Tuning an antibody Fv against a ribonuclease P protein

The site posed a problem of mixed chemistry. Tryptophan, leucine and methionine side chains lay among acidic and basic ones, so a binder had to cover nonpolar surface while accommodating charges of both signs. The target was the protein component of ribonuclease P from a Nitrospirota bacterium, and the binder was an antibody Fv. All structures and binding outcomes here were predicted, and none was tested by experiment.

Target sequence: MTLTIPKKERIKKTYDYKRAYGEGRRYHGDYIILFALNNNLNYSRVGISVGKKIGGSVKRNRVKRLIREVVRHIWGGIGKERDLVLVVKREAVGIDLKLLWMDIEKVFKKAGLLIK

Starting design: VH: DVQLQESGPSLVKPSQTLSLTCSVTGDSRGFSFVSWIRKFPGNRLEYMGYVFIKGGSRYNPSLKSRISITRDTSKNQYYLDLNSVTTEDTATYYCANHNGEYWGQGTLVTVSA VL: DIVLTQSPATLSVTPGNSVSLSCRASQSVRSKLHWYQQKSHESPRLLIKYGSERVSGIPSRFSGSGSGTDFTLSINSVETEDFGMYFCQQLFTSNETFGGGTKLEIK

Co-folded model of the target and the binder:
Amino acid sequence: MTLTIPKKERIKKTYDYKRAYGEGRRYHGDYIILFALNNNLNYSRVGISVGKKIGGSVKRNRVKRLIREVVRHIWGGIGKERDLVLVVKREAVGIDLKLLWMDIEKVFKKAGLLIK
Amino acid sequence: DVQLQESGPSLVKPSQTLSLTCSVTGDSRGFSFVSWIRKFPGNRLEYMGYVFIKGGSRYNPSLKSRISITRDTSKNQYYLDLNSVTTEDTATYYCANHNGEYWGQGTLVTVSA
Amino acid sequence: DIVLTQSPATLSVTPGNSVSLSCRASQSVRSKLHWYQQKSHESPRLLIKYGSERVSGIPSRFSGSGSGTDFTLSINSVETEDFGMYFCQQLFTSNETFGGGTKLEIK
């Protein structure tokens, strides 16, 4: 059963992205960088950033869609009270979904975000 | 509290299609891929491929023209079809999740005339 | 394909002694290497993820080290339940591969 991420749990404001970049801890994977910042909410929020250096809009949208799919499936098991920004690395262009999935899981575990 | 179990025939004749089912029970909410792996006589393991729960598969290139891995979401079942088998396809077949934490018990399939 | 060469093929050990099992990759897999144990008539059991991360519930006598092309699984003070086959697996490429295995047997 797949859960959707509630609207309030999505990072939308540029200010919140910039706070995560500047004040958050960085965790590097092979395909993504995770910025994790404690917040004062009783829930976590997530944002996905795909820079123009990744390629044209088709490539960027494909990668963003793949990351949303991964995050949506693991979101229920994520620890609370963190603002999370996933920044896509150039190496993610053309990546296999399973390899991306495993990279995100590894990074989230390094950040102490997976409850199991 | 996740279990995988392989089922299907234990004997298949050459040139036929080998068809196996992986049934997943328990809490599978984080279960997103099912892989098939086989172990030949002599303890050599071969990764065969996977299917994603929303569809889409990727196969070992050595099997690409003969293999199909599919799923039925309503039954939480995952299927392996291997066409045109030979005696060299005799192996124990396993299904597993994407990170290798859960494996089925395995099912031996013998290909013999 | 990335070839994983495990050595030795067979390792005989008296319980209580320590051993090291080698897995060498034909090209760098960075840290994307897992170790499994498989006893007779059982499915593989995941021991170590990503070269060195012990899976929850795995005894502390098991440890993994290495990165790139050279990886080691160490078992300190082997116990009788540890005998069986050990496999490495690379997950660096989508065409994943396994090593040929090391059989750990009683001396």

Residues are numbered sequentially along each chain, not by an antibody scheme. Binder residues are marked heavy or light, and all others belong to the target.

In the starting model, heavy Phe33 and Phe52 lay against Leu97 and Trp101 on a target helix. Heavy Tyr47 and light Glu96 held Lys98, while heavy Tyr50 and Arg58 engaged Asp96 in the adjoining loop. Further salt bridges reached Asp30, Glu69, Asp103 and Lys109.

The first variant, light S94A, outperformed the starting design in silico. Both serine and alanine at this CDR-L3 position rested against Asp96, so the contacts offered no clear explanation. The serine hydroxyl had made no hydrogen bond to the target, and removing it may have lowered the cost of excluding water. The change was carried forward.

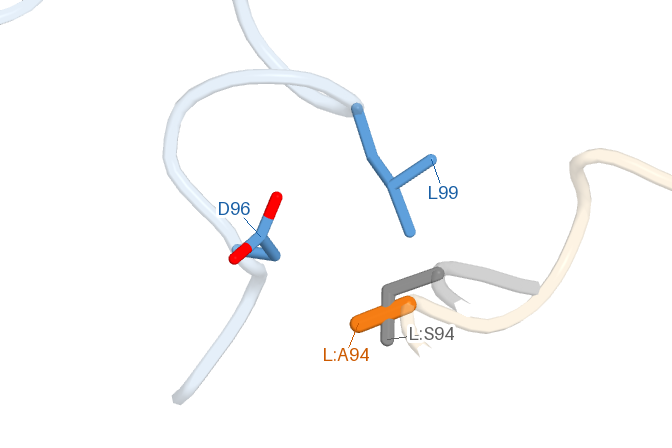
Light S94A near Asp96 and Leu99, with the old side chain gray, the new one orange and target residues blue. Dashes in these pictures mark polar contacts in a single prediction; a bond that most other predictions lack is treated as absent in the text.

With heavy Y50F, predicted binding was greatly reduced relative to the best design so far. This CDR-H2 tyrosine had hydrogen-bonded to Asp96 and lain against both it and Lys98, whereas phenylalanine kept only the Lys98 contact. Heavy Phe33 also left Leu97 and Trp101 for Met102, and heavy Phe52 lost Glu69. The hydroxyl, a good donor for a carboxylate, probably helped position the whole aromatic cluster. Tyrosine stayed.

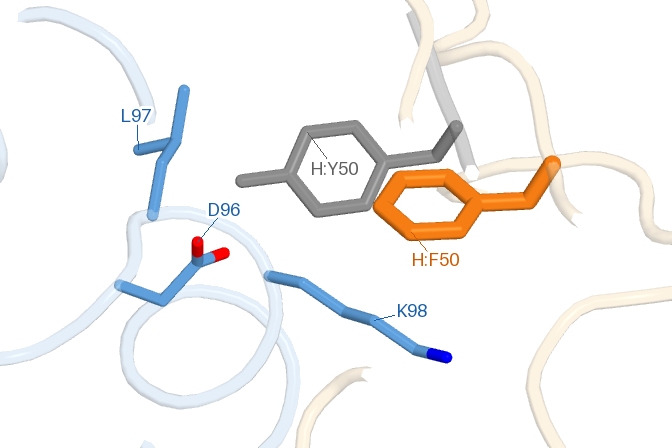
Heavy Y50F beside Asp96, Leu97 and Lys98.

Heavy K54Y, also in CDR-H2, underperformed in silico. Lysine had formed a salt bridge with Glu69, despite lying near the positive Arg72. Tyrosine gave up that bridge and settled against His73, while heavy His98 lost its packing with Glu105. The new ring contact apparently did not repay the lost charge pair, and lysine was retained.

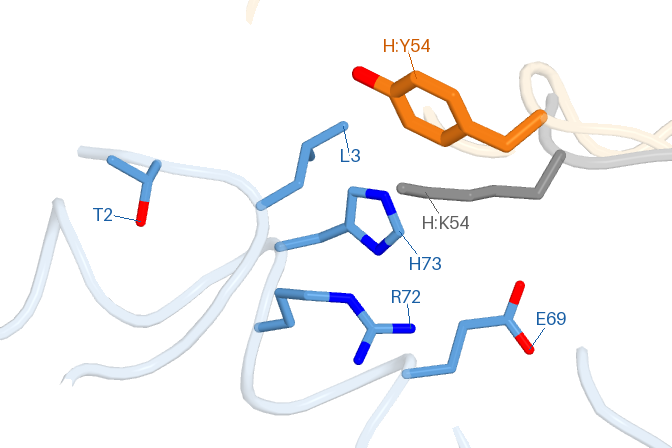
Heavy K54Y with Glu69, Arg72 and His73 among the residues drawn.

One position earlier, heavy I53Y was computed to be favorable. Isoleucine had only grazed His73, but tyrosine made firm contact with it, although heavy Phe52 lost touch with Glu69. Fuller coverage of the histidine may have helped, and here it came without surrendering heavy Lys54. This variant, carrying light Ala94 and heavy Tyr53, became the best design so far.

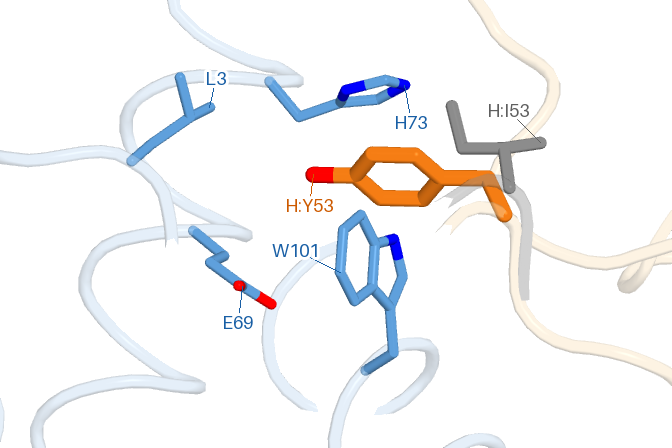
Heavy I53Y near Leu3, Glu69, His73 and Trp101.

Heavy R58K left predicted binding essentially unchanged. The CDR-H2 arginine had lain against Asp96 and formed a salt bridge with it, which the shorter lysine scarcely reached. Elsewhere, light Ser31 gained a hydrogen bond to Lys106, light Lys32 lost packing with Asp30, and heavy Lys54 came close to Arg72. The bridge seemed dispensable, but the change brought no advantage and was dropped.

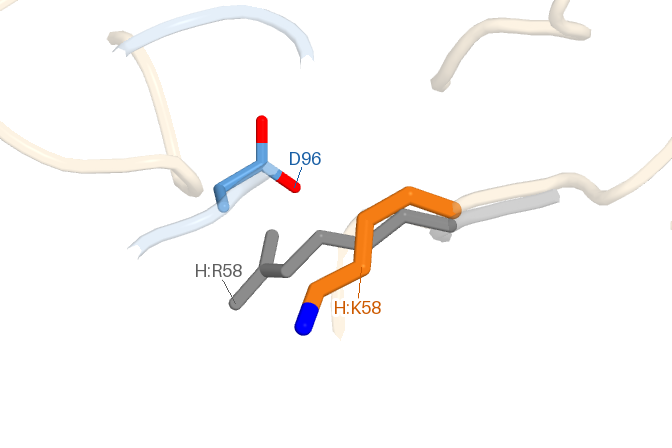
Heavy R58K beside Asp96.

Heavy R58F was likewise computed to be neutral. Phenylalanine removed the charge altogether and only brushed Asp96, while the bond from light Ser31 to Lys106 appeared again. A salt bridge exposed to water can be worth little, because both partners are well solvated when apart, and that may have applied here. Arginine remained.

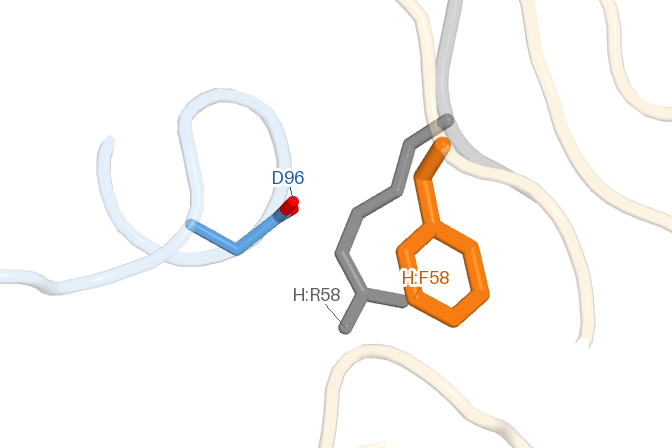
Heavy R58F beside Asp96.

In CDR-H1, heavy S32P improved predicted binding. Serine had touched Trp101 and, in the best design so far, hydrogen-bonded to it. Proline gave up that bond but lay against both Trp101 and His73, while heavy His98 lost contact with Met102. Proline's compact ring suits aromatic surfaces, and its restricted backbone may also have steadied the loop. It joined the two earlier changes.

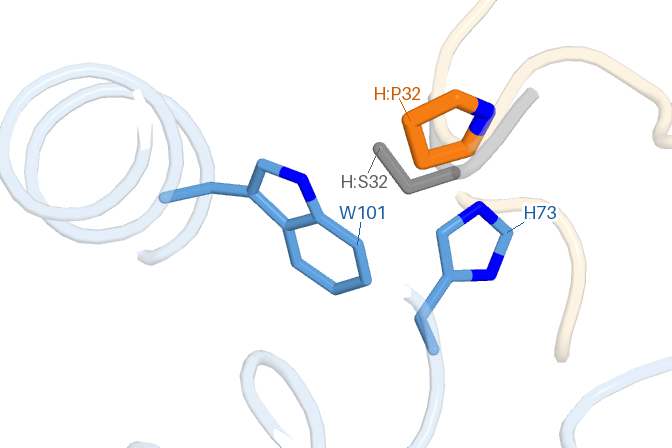
Heavy S32P with His73 and Trp101.

Heavy G56R made no appreciable difference in silico. This CDR-H2 glycine had no persistent contact with the target, and arginine merely brought a positive charge near Arg62. Any repulsion was presumably softened by water or by the flexibility of the side chains. Glycine was kept.

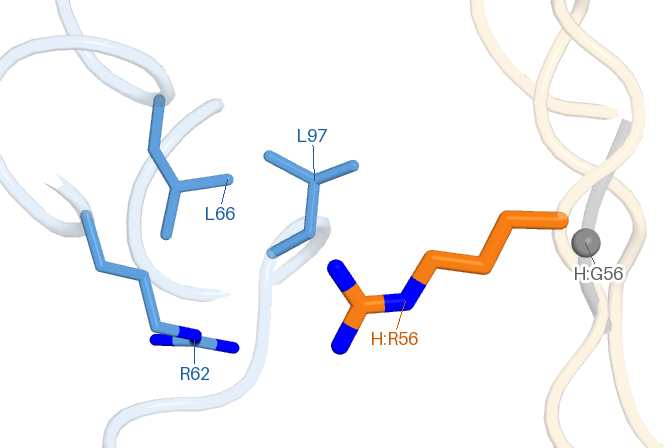
Heavy G56R near Arg62, Leu66 and Leu97.

Heavy P32L was computed to be unfavorable. Leucine touched His73 and Trp101 just as proline had, but its neighbors shifted. Heavy Phe52 lost Trp101, heavy His98 gained packing and a hydrogen bond with that residue, and heavy Arg58 settled against Asp96. Reaching the two rings was thus not enough, suggesting that proline's small size or rigidity mattered. Proline stayed in place.

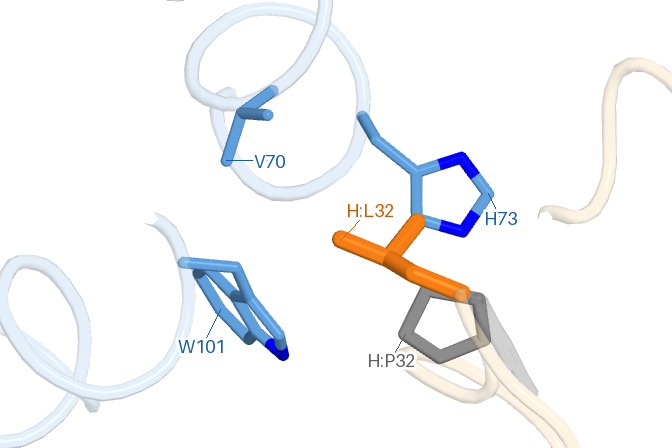
Heavy P32L near Val70, His73 and Trp101.

Predicted binding held steady with heavy K54R. Arginine preserved both the packing and the salt bridge with Glu69, and the close approach to Arg72 disappeared. Together with the tyrosine variant, this suggested that the position needed a positive charge and that either basic residue could supply it. Lysine was left as it was.

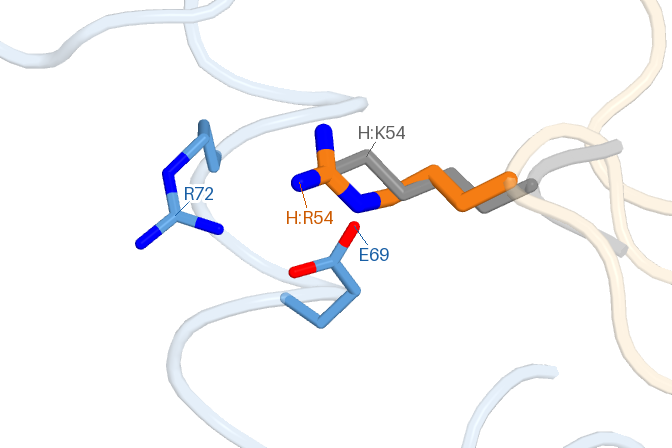
Heavy K54R with Glu69 and Arg72.

Light F92H, in CDR-L3, performed about as well in silico as the best design so far. Both rings made only glancing contact with Tyr31 and Leu99, so their difference in polarity probably had little chance to matter. Heavy Tyr53 also lost its packing on His73, without evident cost. The change was not adopted.

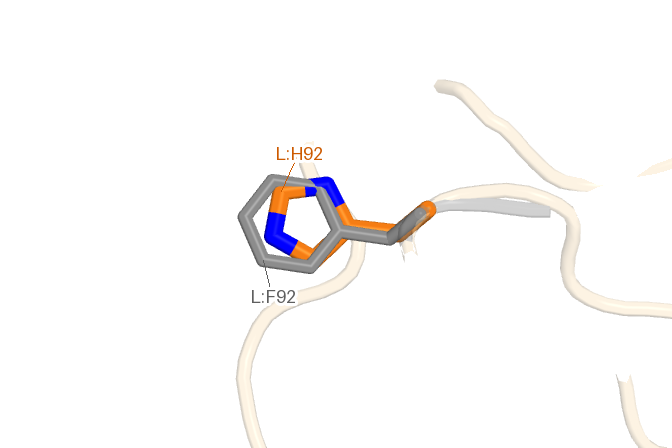
Light F92H, with no target residue close enough to be drawn.

For heavy R29Y, predicted binding was again about the same. The CDR-H1 arginine had skimmed Met1 and His73, and tyrosine skimmed only His73. Neither a charge nor a ring seemed to find a real partner from this peripheral position, and arginine was retained.

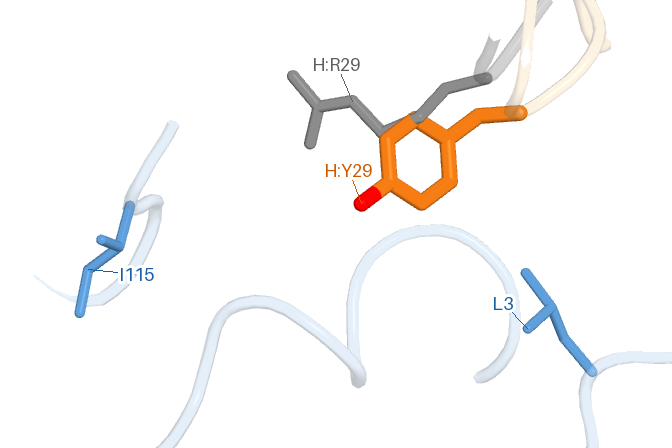
Heavy R29Y with Leu3 and Ile115.

Next door, heavy G30R was computed to be neither favorable nor unfavorable. Glycine had just reached His73, while arginine made no lasting contact with the target. The long side chain probably faced solvent, and the change was set aside.

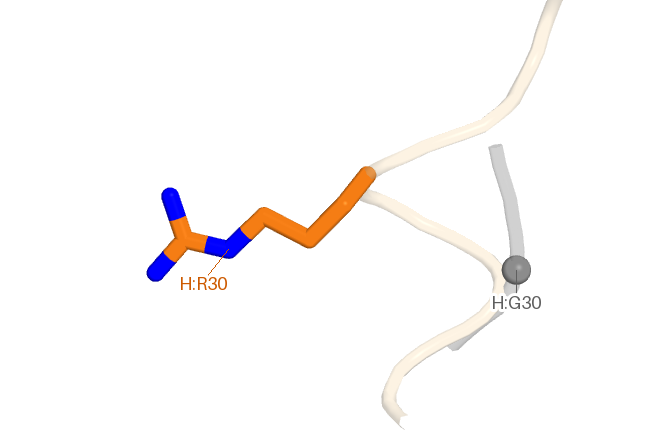
Heavy G30R, with the old binder laid onto the new pose and no target residue close enough to be drawn.

Heavy Y53L left predicted binding largely unchanged. By this stage the tyrosine both lay against His73 and hydrogen-bonded to Glu69. Leucine lost the bond and hardly reached the histidine, and heavy Pro32 also drew away from His73. The contacts did not explain why this cost so little. Tyrosine was kept, but its earlier advantage over isoleucine could not be read as a requirement for a ring or a hydroxyl.

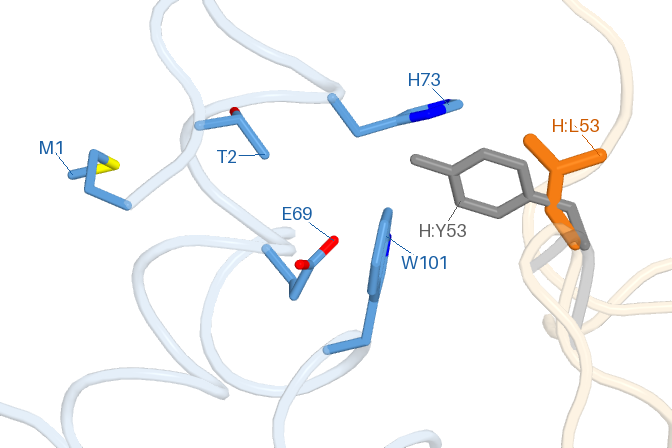
Heavy Y53L with Glu69, His73 and Trp101 among the residues drawn.

Heavy R58Y neither outperformed nor underperformed in silico. Tyrosine replaced the salt bridge with a marginal contact to Asp96, and heavy Tyr53 gained packing with Glu69. As with lysine and phenylalanine, losing the bridge carried no clear penalty, which suggested a tolerant position. Arginine stayed.

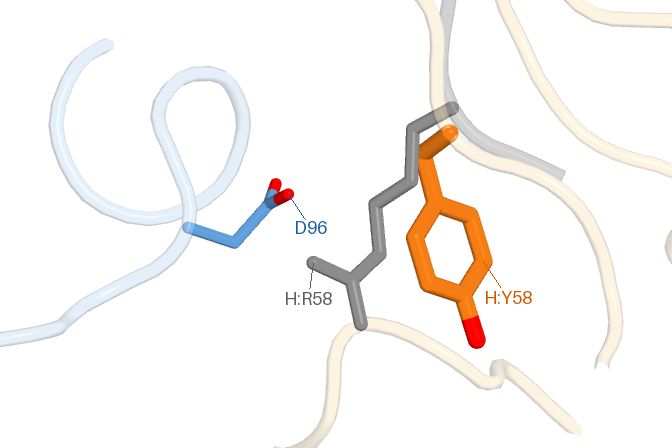
Heavy R58Y beside Asp96.

The best design overall combined heavy S32P/I53Y with light S94A. Its predicted binding was greatly improved over the start, and its interface was modelled with confidence.

Final design: VH: DVQLQESGPSLVKPSQTLSLTCSVTGDSRGFPFVSWIRKFPGNRLEYMGYVFYKGGSRYNPSLKSRISITRDTSKNQYYLDLNSVTTEDTATYYCANHNGEYWGQGTLVTVSA VL: DIVLTQSPATLSVTPGNSVSLSCRASQSVRSKLHWYQQKSHESPRLLIKYGSERVSGIPSRFSGSGSGTDFTLSINSVETEDFGMYFCQQLFTANETFGGGTKLEIK

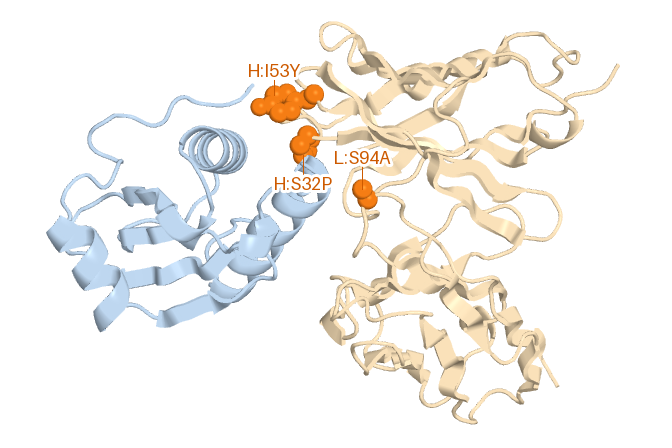
The final complex, with the target pale blue, the binder pale orange and the side chains that differ from the start as orange spheres.

The predictions favored a binder that covered Leu97, Lys98 and Trp101 with aromatic side chains and met the surrounding charges with suitable partners. The clearest need was tyrosine at heavy 50, with its hydroxyl on Asp96. Heavy 54 called for lysine or arginine opposite Glu69, and heavy 32 did best with proline against His73 and Trp101. Tyrosine was preferred to isoleucine at heavy 53, though leucine served about as well alongside heavy Pro32. Alanine was preferred to serine at light 94.

Heavy Phe33, Tyr47, Phe52 and His98 also carried the modelled interface, as did light Tyr50 and Leu91 and the salt bridges from light Arg30, Lys32, Glu53 and Glu96. None was varied, so their individual worth remained unknown. The substitutions tried at heavy 29, 30, 56 and 58 and light 92 offered no gain. The changes to avoid, by these predictions, were removing the hydroxyl at heavy 50, trading the charge at heavy 54 for a ring, and replacing the compact proline at heavy 32 with leucine.